Designing a minibinder against a RelE family toxin

A phenylalanine on a strand of the target offers a binder two things at once: an aromatic ring to rest against and a backbone to hydrogen-bond with. Beside it lie helices bearing both hydrophobic and charged side chains. The target is a RelE family toxin from a type II toxin-antitoxin system of Lentisphaera.

Target sequence: MSNYKIEFKKSALKEIEKINKTDAKKIMIRIGELASEPRPFNCIKLTNDDKYRVRVGDYRVLYEIIDELLVINVVKIKHRKEVYKQN

The binder has 92 residues and meets the target through helix 3, helix 4 and the loop between them.

Starting sequence: MSIIEIIKALLVELKEKGMMDLYNDVMDLIVAYEKAKKSGDKKEYETAAKKVIKILFKVVKKSAKDKDDDEEVNSPLSNLLFMLYIKVLKEE

Co-folded model of the target and the binder:
């Protein structure tokens, strides 16, 4: 299978740095798995912009796929609790 | 690329980017990795991997002081460090 290069937006790495080490490890491992399978069966393609999302524990990883360059660009890491902050 | 090849490329990139202050951090990583190889202990591999990710975050701080958050972080260094992190974690 194709092996994609993983790139990070600055903000995504800053967000990962703030996450506890156990969860950050799980997140990084899942991101590494995208290199060989950029569209796993449990990913969600976001309709409004050409981005994808995968869930890792309490976190969601937002990323872009650039098939022409075989690049995955990790854009943002969000904690699930941000969804509960409505109102 | 093998772990050794990644480490060699990393040192070249650090020299070329003028980040030789991280050279000792990479040497510490190499020592931790060699200790893990000798013992075969998964916890020792995890210790080495923690040193890799700490170097990654230091690279982020050095290469992106006041730059736009939408820019990719020094792509060759960050990619090499990420690859190294995953490979060290998966050593068995």
């Amino acid at each position: 299978m194709s092996n994609y290069k993983i790139e990070f937006k600055k903000s995504a790495l800053k967000e990962i740095e703030k996450i506890n080490k156990t969860d950050a490890k799980k997140i990084m491992i899942r991101i590494g798995e995208l290199a060989s399978e950029p569209r796993p069966f449990n990913c969600i393609k976001l309709t409004n912009d050409d981005k994808y999302r995968v869930r890792v524990g309490d976190y969601r990883v937002l990323y872009e796929i650039i098939d022409e360059l075989l690049v995955i660009n990790v854009v943002k890491i969000k904690h699930r609790k941000e969804v509960y902050k409505q109102n | 690329m093998s772990i050794i090849e990644i480490i060699k490329a990393l040192l070249v990139e650090l020299k070329e980017k003028g980040m030789m202050d991280l050279y000792n951090d990479v040497m510490d990583l190499i020592v931790a990795y060699e200790k893990a190889k000798k013992s075969g202990d998964k916890k020792e591999y995890e210790t080495a991997a923690k040193k890799v990710i700490k170097i990654l975050f230091k690279v982020v701080k050095k290469s992106a002081k006041d730059k736009d958050d939408d820019e990719e972080v020094n792509s060759p260094l960050s990619n090499l460090l990420f690859m190294l992190y995953i490979k060290v974690l998966k050593e068995e």

All structures and binding effects here come from evaluating computed models, not from measurement. Each round makes a mutation in the parent sequence, meaning the best design so far.

Does Y85R damage binding to the target? It does; predicted binding suffers greatly. Binder Tyr85, on helix 4, rests against target Met28, whereas the arginine variant has no reliably modelled pose. A positive charge probably suits this hydrophobic spot poorly. The parent sequence stays.

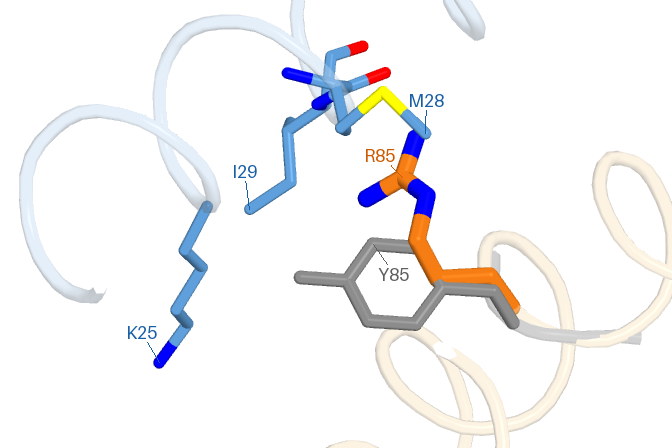
Y85R laid onto the earlier pose, with the old side chain gray, the new one orange, and target Lys25, Met28 and Ile29 blue. These views use one predicted model apiece and draw its polar contacts as dashes; a bond that most other predictions lack is treated as absent in the text.

Should I expect N79D to boost binding? No, expect a steep decline. Binder Asn79, on helix 4, touches target Lys5 and hydrogen-bonds to the backbone of target Ile6. Aspartate lacks the amide's hydrogen-bond donor, which may be why no dependable complex emerges. Asparagine is kept.

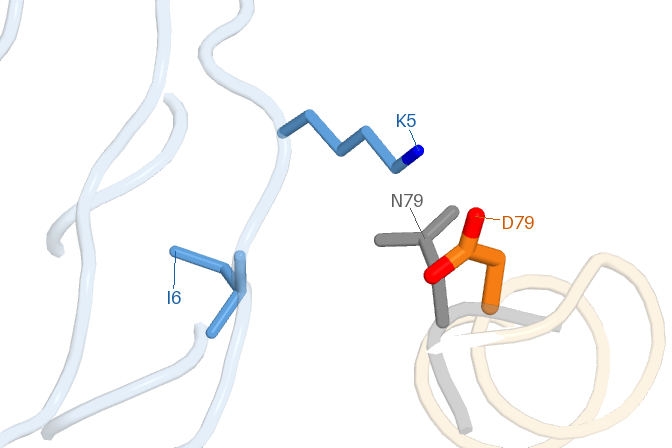
N79D beside target Lys5 and Ile6.

Would F57Y hurt the binder's grip? Yes, it is predicted to weaken it severely. Binder Phe57, on helix 3, lies against target Ile16 and Glu17. The tyrosine variant cannot be placed with confidence, perhaps because its added hydroxyl lacks room or a partner. The mutation is dropped.

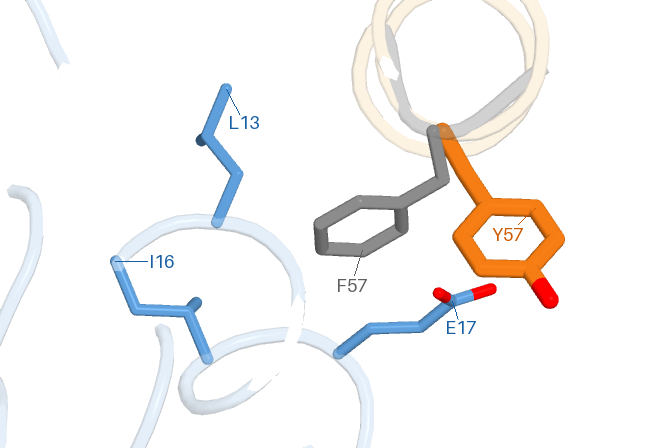
F57Y laid onto the earlier pose, near target Leu13, Ile16 and Glu17.

Might you tell me if F82L makes a weaker binder? Yes, a far weaker one in the prediction. From helix 4, binder Phe82 nestles among target Ile6, Phe8, Met28, Ile31 and Gly32. Leucine gives no convincing pose, and probably fills this hydrophobic pocket less completely. Phenylalanine stays.

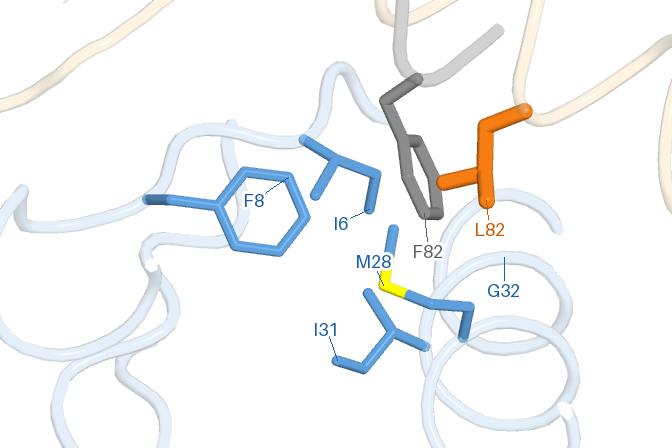
F82L among target Ile6, Phe8, Met28, Ile31 and Gly32.

Can you tell me if F82V compromises binding? Yes, modelled binding is badly compromised. Valine is shorter still, and the pocket contacts again give way to an uncertain pose. Hydrophobicity alone seems insufficient here, and the parent sequence is unchanged.

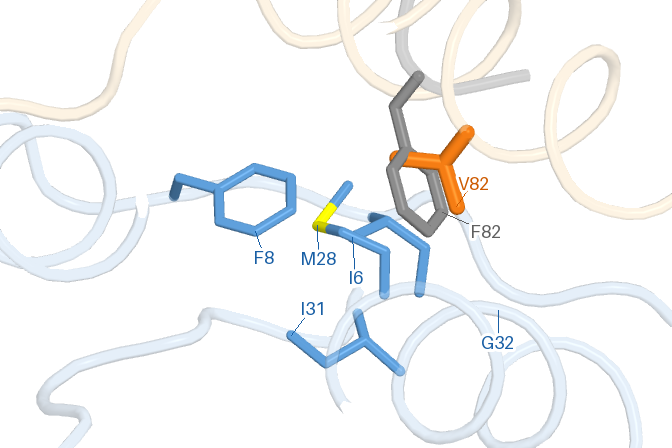
F82V with target Ile6, Phe8, Met28, Ile31 and Gly32.

Could you advise me whether D69G weakens or strengthens the grip? It is predicted to weaken it. In the binder's loop, Asp69 touches target Ser11 and forms a salt bridge with target Lys14; glycine makes no lasting contact. Binder Asp70 also loses its backbone hydrogen bond to target Lys9. These losses apparently outweigh a new contact between binder Ile86 and target Ile29. Aspartate remains.

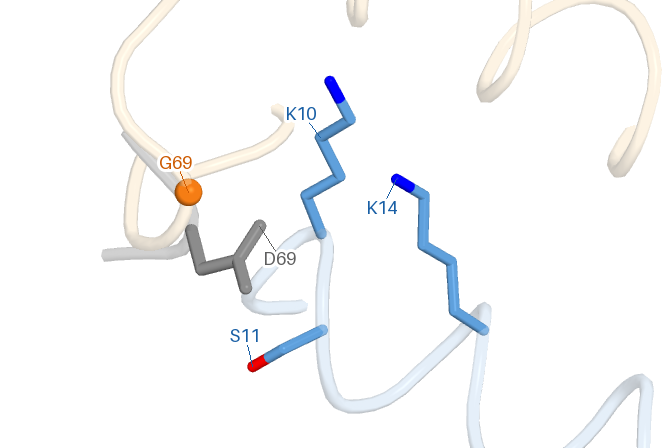
D69G near target Lys10, Ser11 and Lys14.

Does S75T damage binding? It does; computed binding suffers. Binder Ser75, on helix 4, hydrogen-bonds to target Glu7, while threonine holds no consistent contact, perhaps because its methyl group turns the hydroxyl away. Binder Ile86 gains a contact with target Ile29, but binder Asp69 stops resting on target Ser11. Serine is retained.

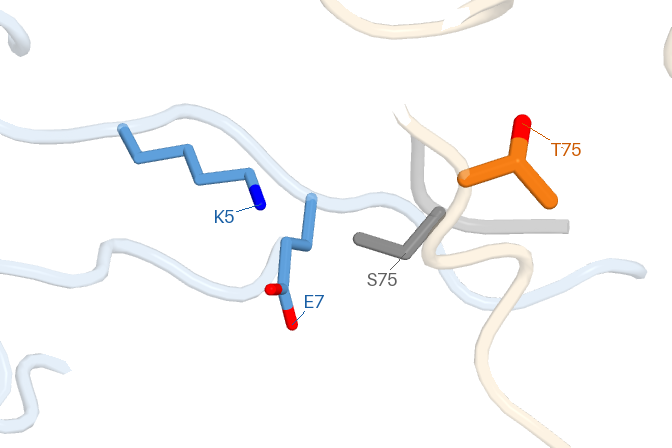
S75T beside target Lys5 and Glu7.

Should I expect V73Y to boost binding? No, expect a large decline. Binder Val73, in the loop, pairs its backbone with that of target Phe8 and tucks against target Lys10 and Leu13. Tyrosine yields no trustworthy pose; its bulk may prevent the two backbones from meeting. Valine stays.

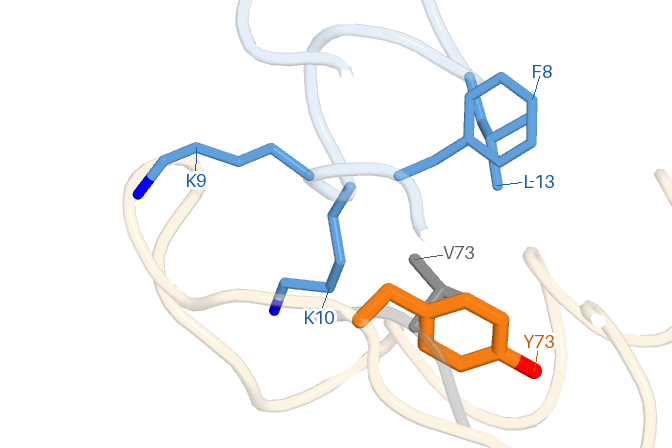
V73Y near target Phe8, Lys9, Lys10 and Leu13.

Would E72I hurt the grip? No, it is predicted to improve it. Binder Glu72, in the loop, sits near the similarly negative target Glu7. Isoleucine instead leans on target Glu7 and Asn73, plausibly replacing repulsion with packing. Binder Asp69 loses its packing against target Ser11, and binder Asp70 its backbone hydrogen bond to target Lys9, yet E72I joins the parent sequence.

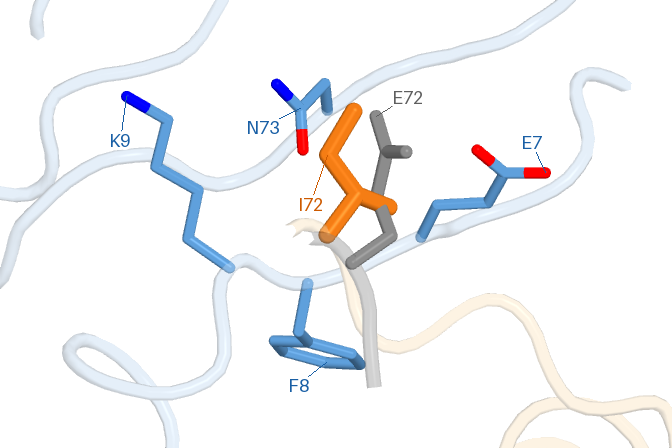
E72I with target Glu7, Phe8, Lys9 and Asn73.

Might you tell me if D69L makes a weaker binder? Yes, a much weaker one, as modelled. In the new parent sequence, binder Asp69 forms salt bridges with target Lys10 and Lys14, plus backbone hydrogen bonds with target Ser11. Leucine leaves the pose unresolved. Taken with glycine, this suggests that the negative charge matters, and aspartate stays.

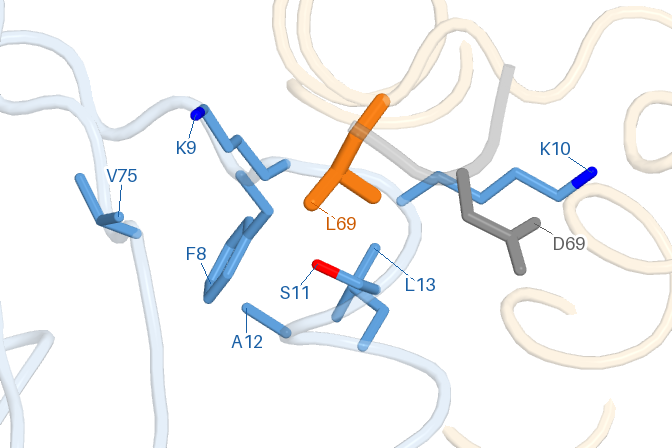
D69L laid onto the earlier pose, near target Phe8, Lys9, Lys10, Ser11, Ala12, Leu13 and Val75.

Can you tell me if D70E compromises binding? Yes, predicted binding is severely compromised. Binder Asp70, in the loop, only grazes target Lys9 and Ser11, yet the longer glutamate leaves no reliable complex. Such faint contacts do not explain the loss. The mutation is discarded.

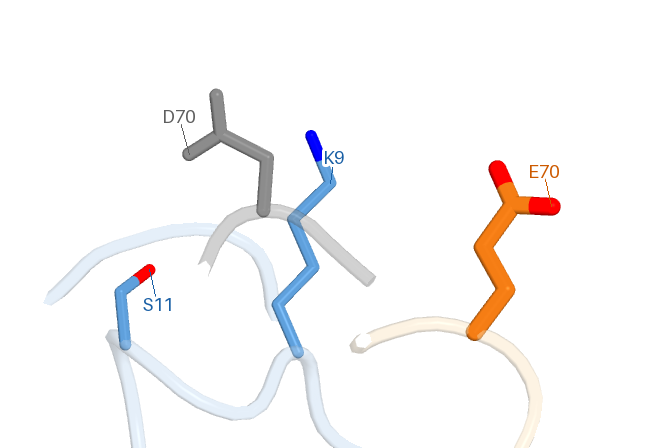
D70E laid onto the earlier pose, beside target Lys9 and Ser11.

Could you advise me whether Y85F weakens or strengthens the grip? It greatly weakens the computed grip. Without its hydroxyl, the binder's ring leaves target Met28 for Ile29 and Gly32. Helix 3 changes partners too: binder Ile53, Leu56 and Phe57 gain target Lys25, Met28 and Ala24, respectively. Binder Phe57 parts from target Glu17, and the salt bridges from binder Glu46 to target Lys25 and from binder Lys61 to target Glu17 disappear. The binder seems to shift into a poorer position, and tyrosine is kept.

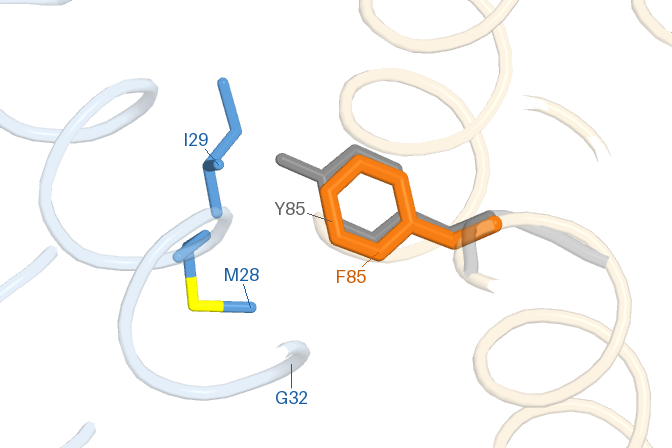
Y85F with the old binder laid onto the new pose, near target Met28, Ile29 and Gly32.

Does V60A damage binding? It doesn't; predicted binding improves. Binder Val60, on helix 3, rests on target Leu13, and alanine keeps that contact. Binder Asp69 regains its packing against target Ser11 while losing its salt bridge with target Lys10. The smaller side chain may let the helix settle more comfortably, though the contacts give no clear reason. V60A joins E72I in the parent sequence.

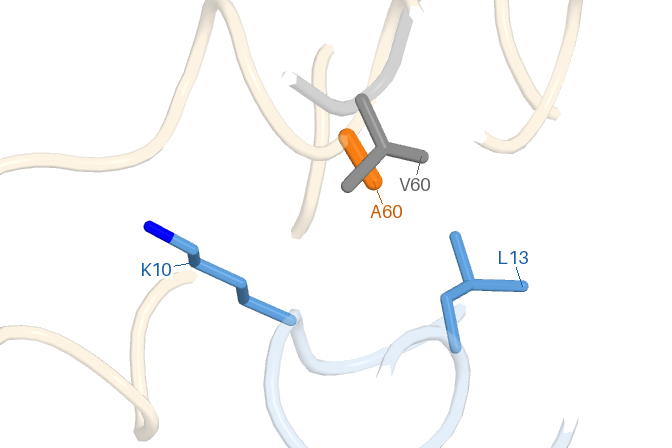
V60A beside target Lys10 and Leu13.

Should I expect F82H to boost binding? No, expect a sharp decline. Histidine keeps a flat ring where binder Phe82 meets target Ile6, Phe8, Met28, Ile31 and Gly32, but the variant has no well-defined pose. The smaller, more polar ring probably fits this hydrophobic pocket poorly. Phenylalanine remains.

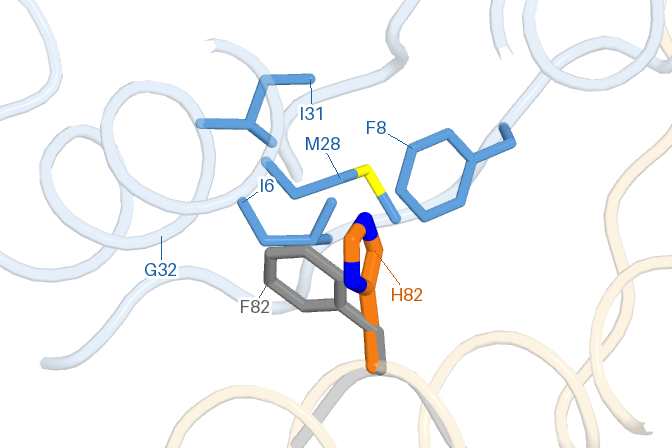
F82H laid onto the earlier pose, among target Ile6, Phe8, Met28, Ile31 and Gly32.

Would K61H hurt the grip? No, predicted binding holds about steady. Binder Lys61, on helix 3, forms a salt bridge with target Glu17, and histidine hydrogen-bonds to the same residue. One polar contact apparently stands in for the other. With no clear gain, the parent sequence keeps lysine.

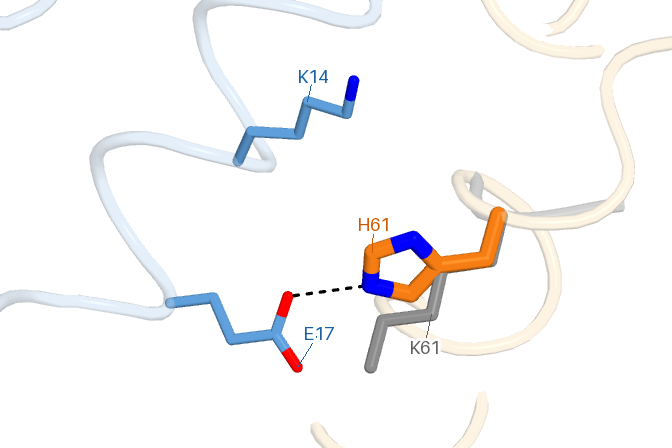
K61H near target Lys14 and Glu17.

Might you tell me if K50N makes a weaker binder? Not weaker, just about equivalent in the model. Binder Lys50, on helix 3, has no persistent contact with the target, and asparagine merely brushes target Lys21. This position seems to contribute little either way, and the mutation is not carried forward.

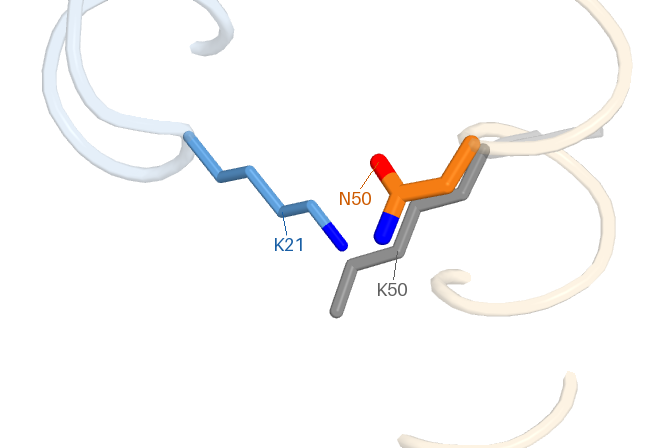
K50N beside target Lys21.

Can you tell me if E46W compromises binding? No, computed binding is essentially intact. Binder Glu46, on helix 3, forms a salt bridge with target Lys25, whereas tryptophan lies against target Lys21 and Lys25. Packing along these long side chains may offset the lost charge pair. The parent sequence keeps glutamate.

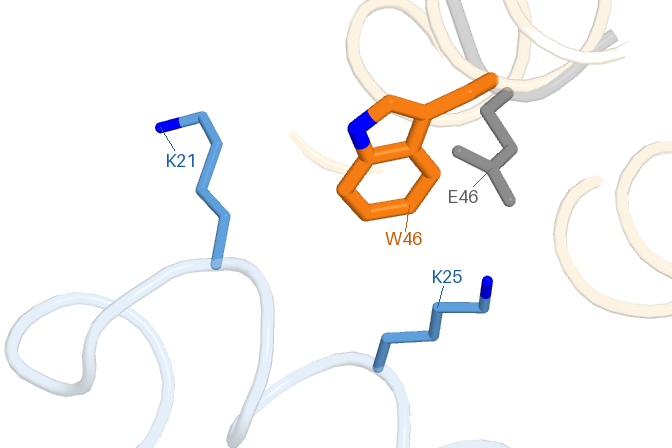
E46W with target Lys21 and Lys25.

The best design overall is V60A+E72I. It is predicted to bind far better than the starting design, and its interface is modelled with confidence.

Final sequence: MSIIEIIKALLVELKEKGMMDLYNDVMDLIVAYEKAKKSGDKKEYETAAKKVIKILFKVAKKSAKDKDDDEIVNSPLSNLLFMLYIKVLKEE

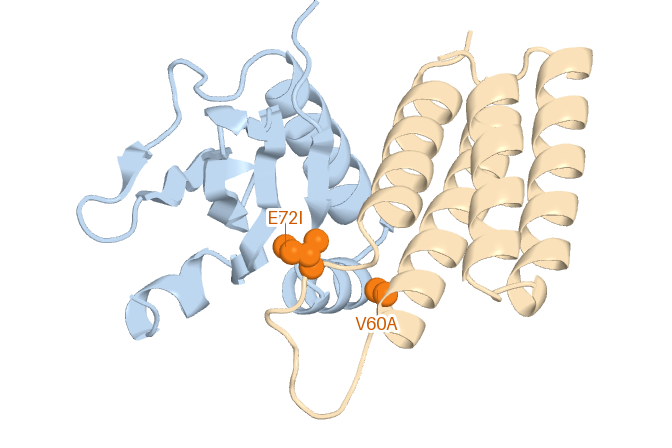
The whole final complex, with the target pale blue, the binder pale orange and the side chains of V60A+E72I as orange spheres.

The predictions favor a binder that covers the target's hydrophobic surface with closely fitted aromatic rings. Binder Phe82 fills the pocket around target Phe8 and Met28, where leucine, valine and histidine all fare badly. The flanking rings are just as particular, with phenylalanine favored at binder position 57 and tyrosine at 85. Against target Leu13, a small alanine at binder position 60 is preferred to valine.

Along the target's strand, the models favor compact binder Val73 at the backbone pairing with target Phe8, binder Asn79 for the backbone of target Ile6, and binder Ser75 for target Glu7. Beside that glutamate, binder position 72 does better with hydrophobic isoleucine than with a like charge. Aspartate is favored at binder position 69, facing target Lys14, and for less clear reasons at 70.

Binder positions 46, 50 and 61 each tolerate the one alternative tried. What the predictions advise against is shrinking the pocket's anchor, putting a positive charge at binder position 85, crowding the backbone pairing, and assuming that a similar side chain is a safe substitute in the core of this interface.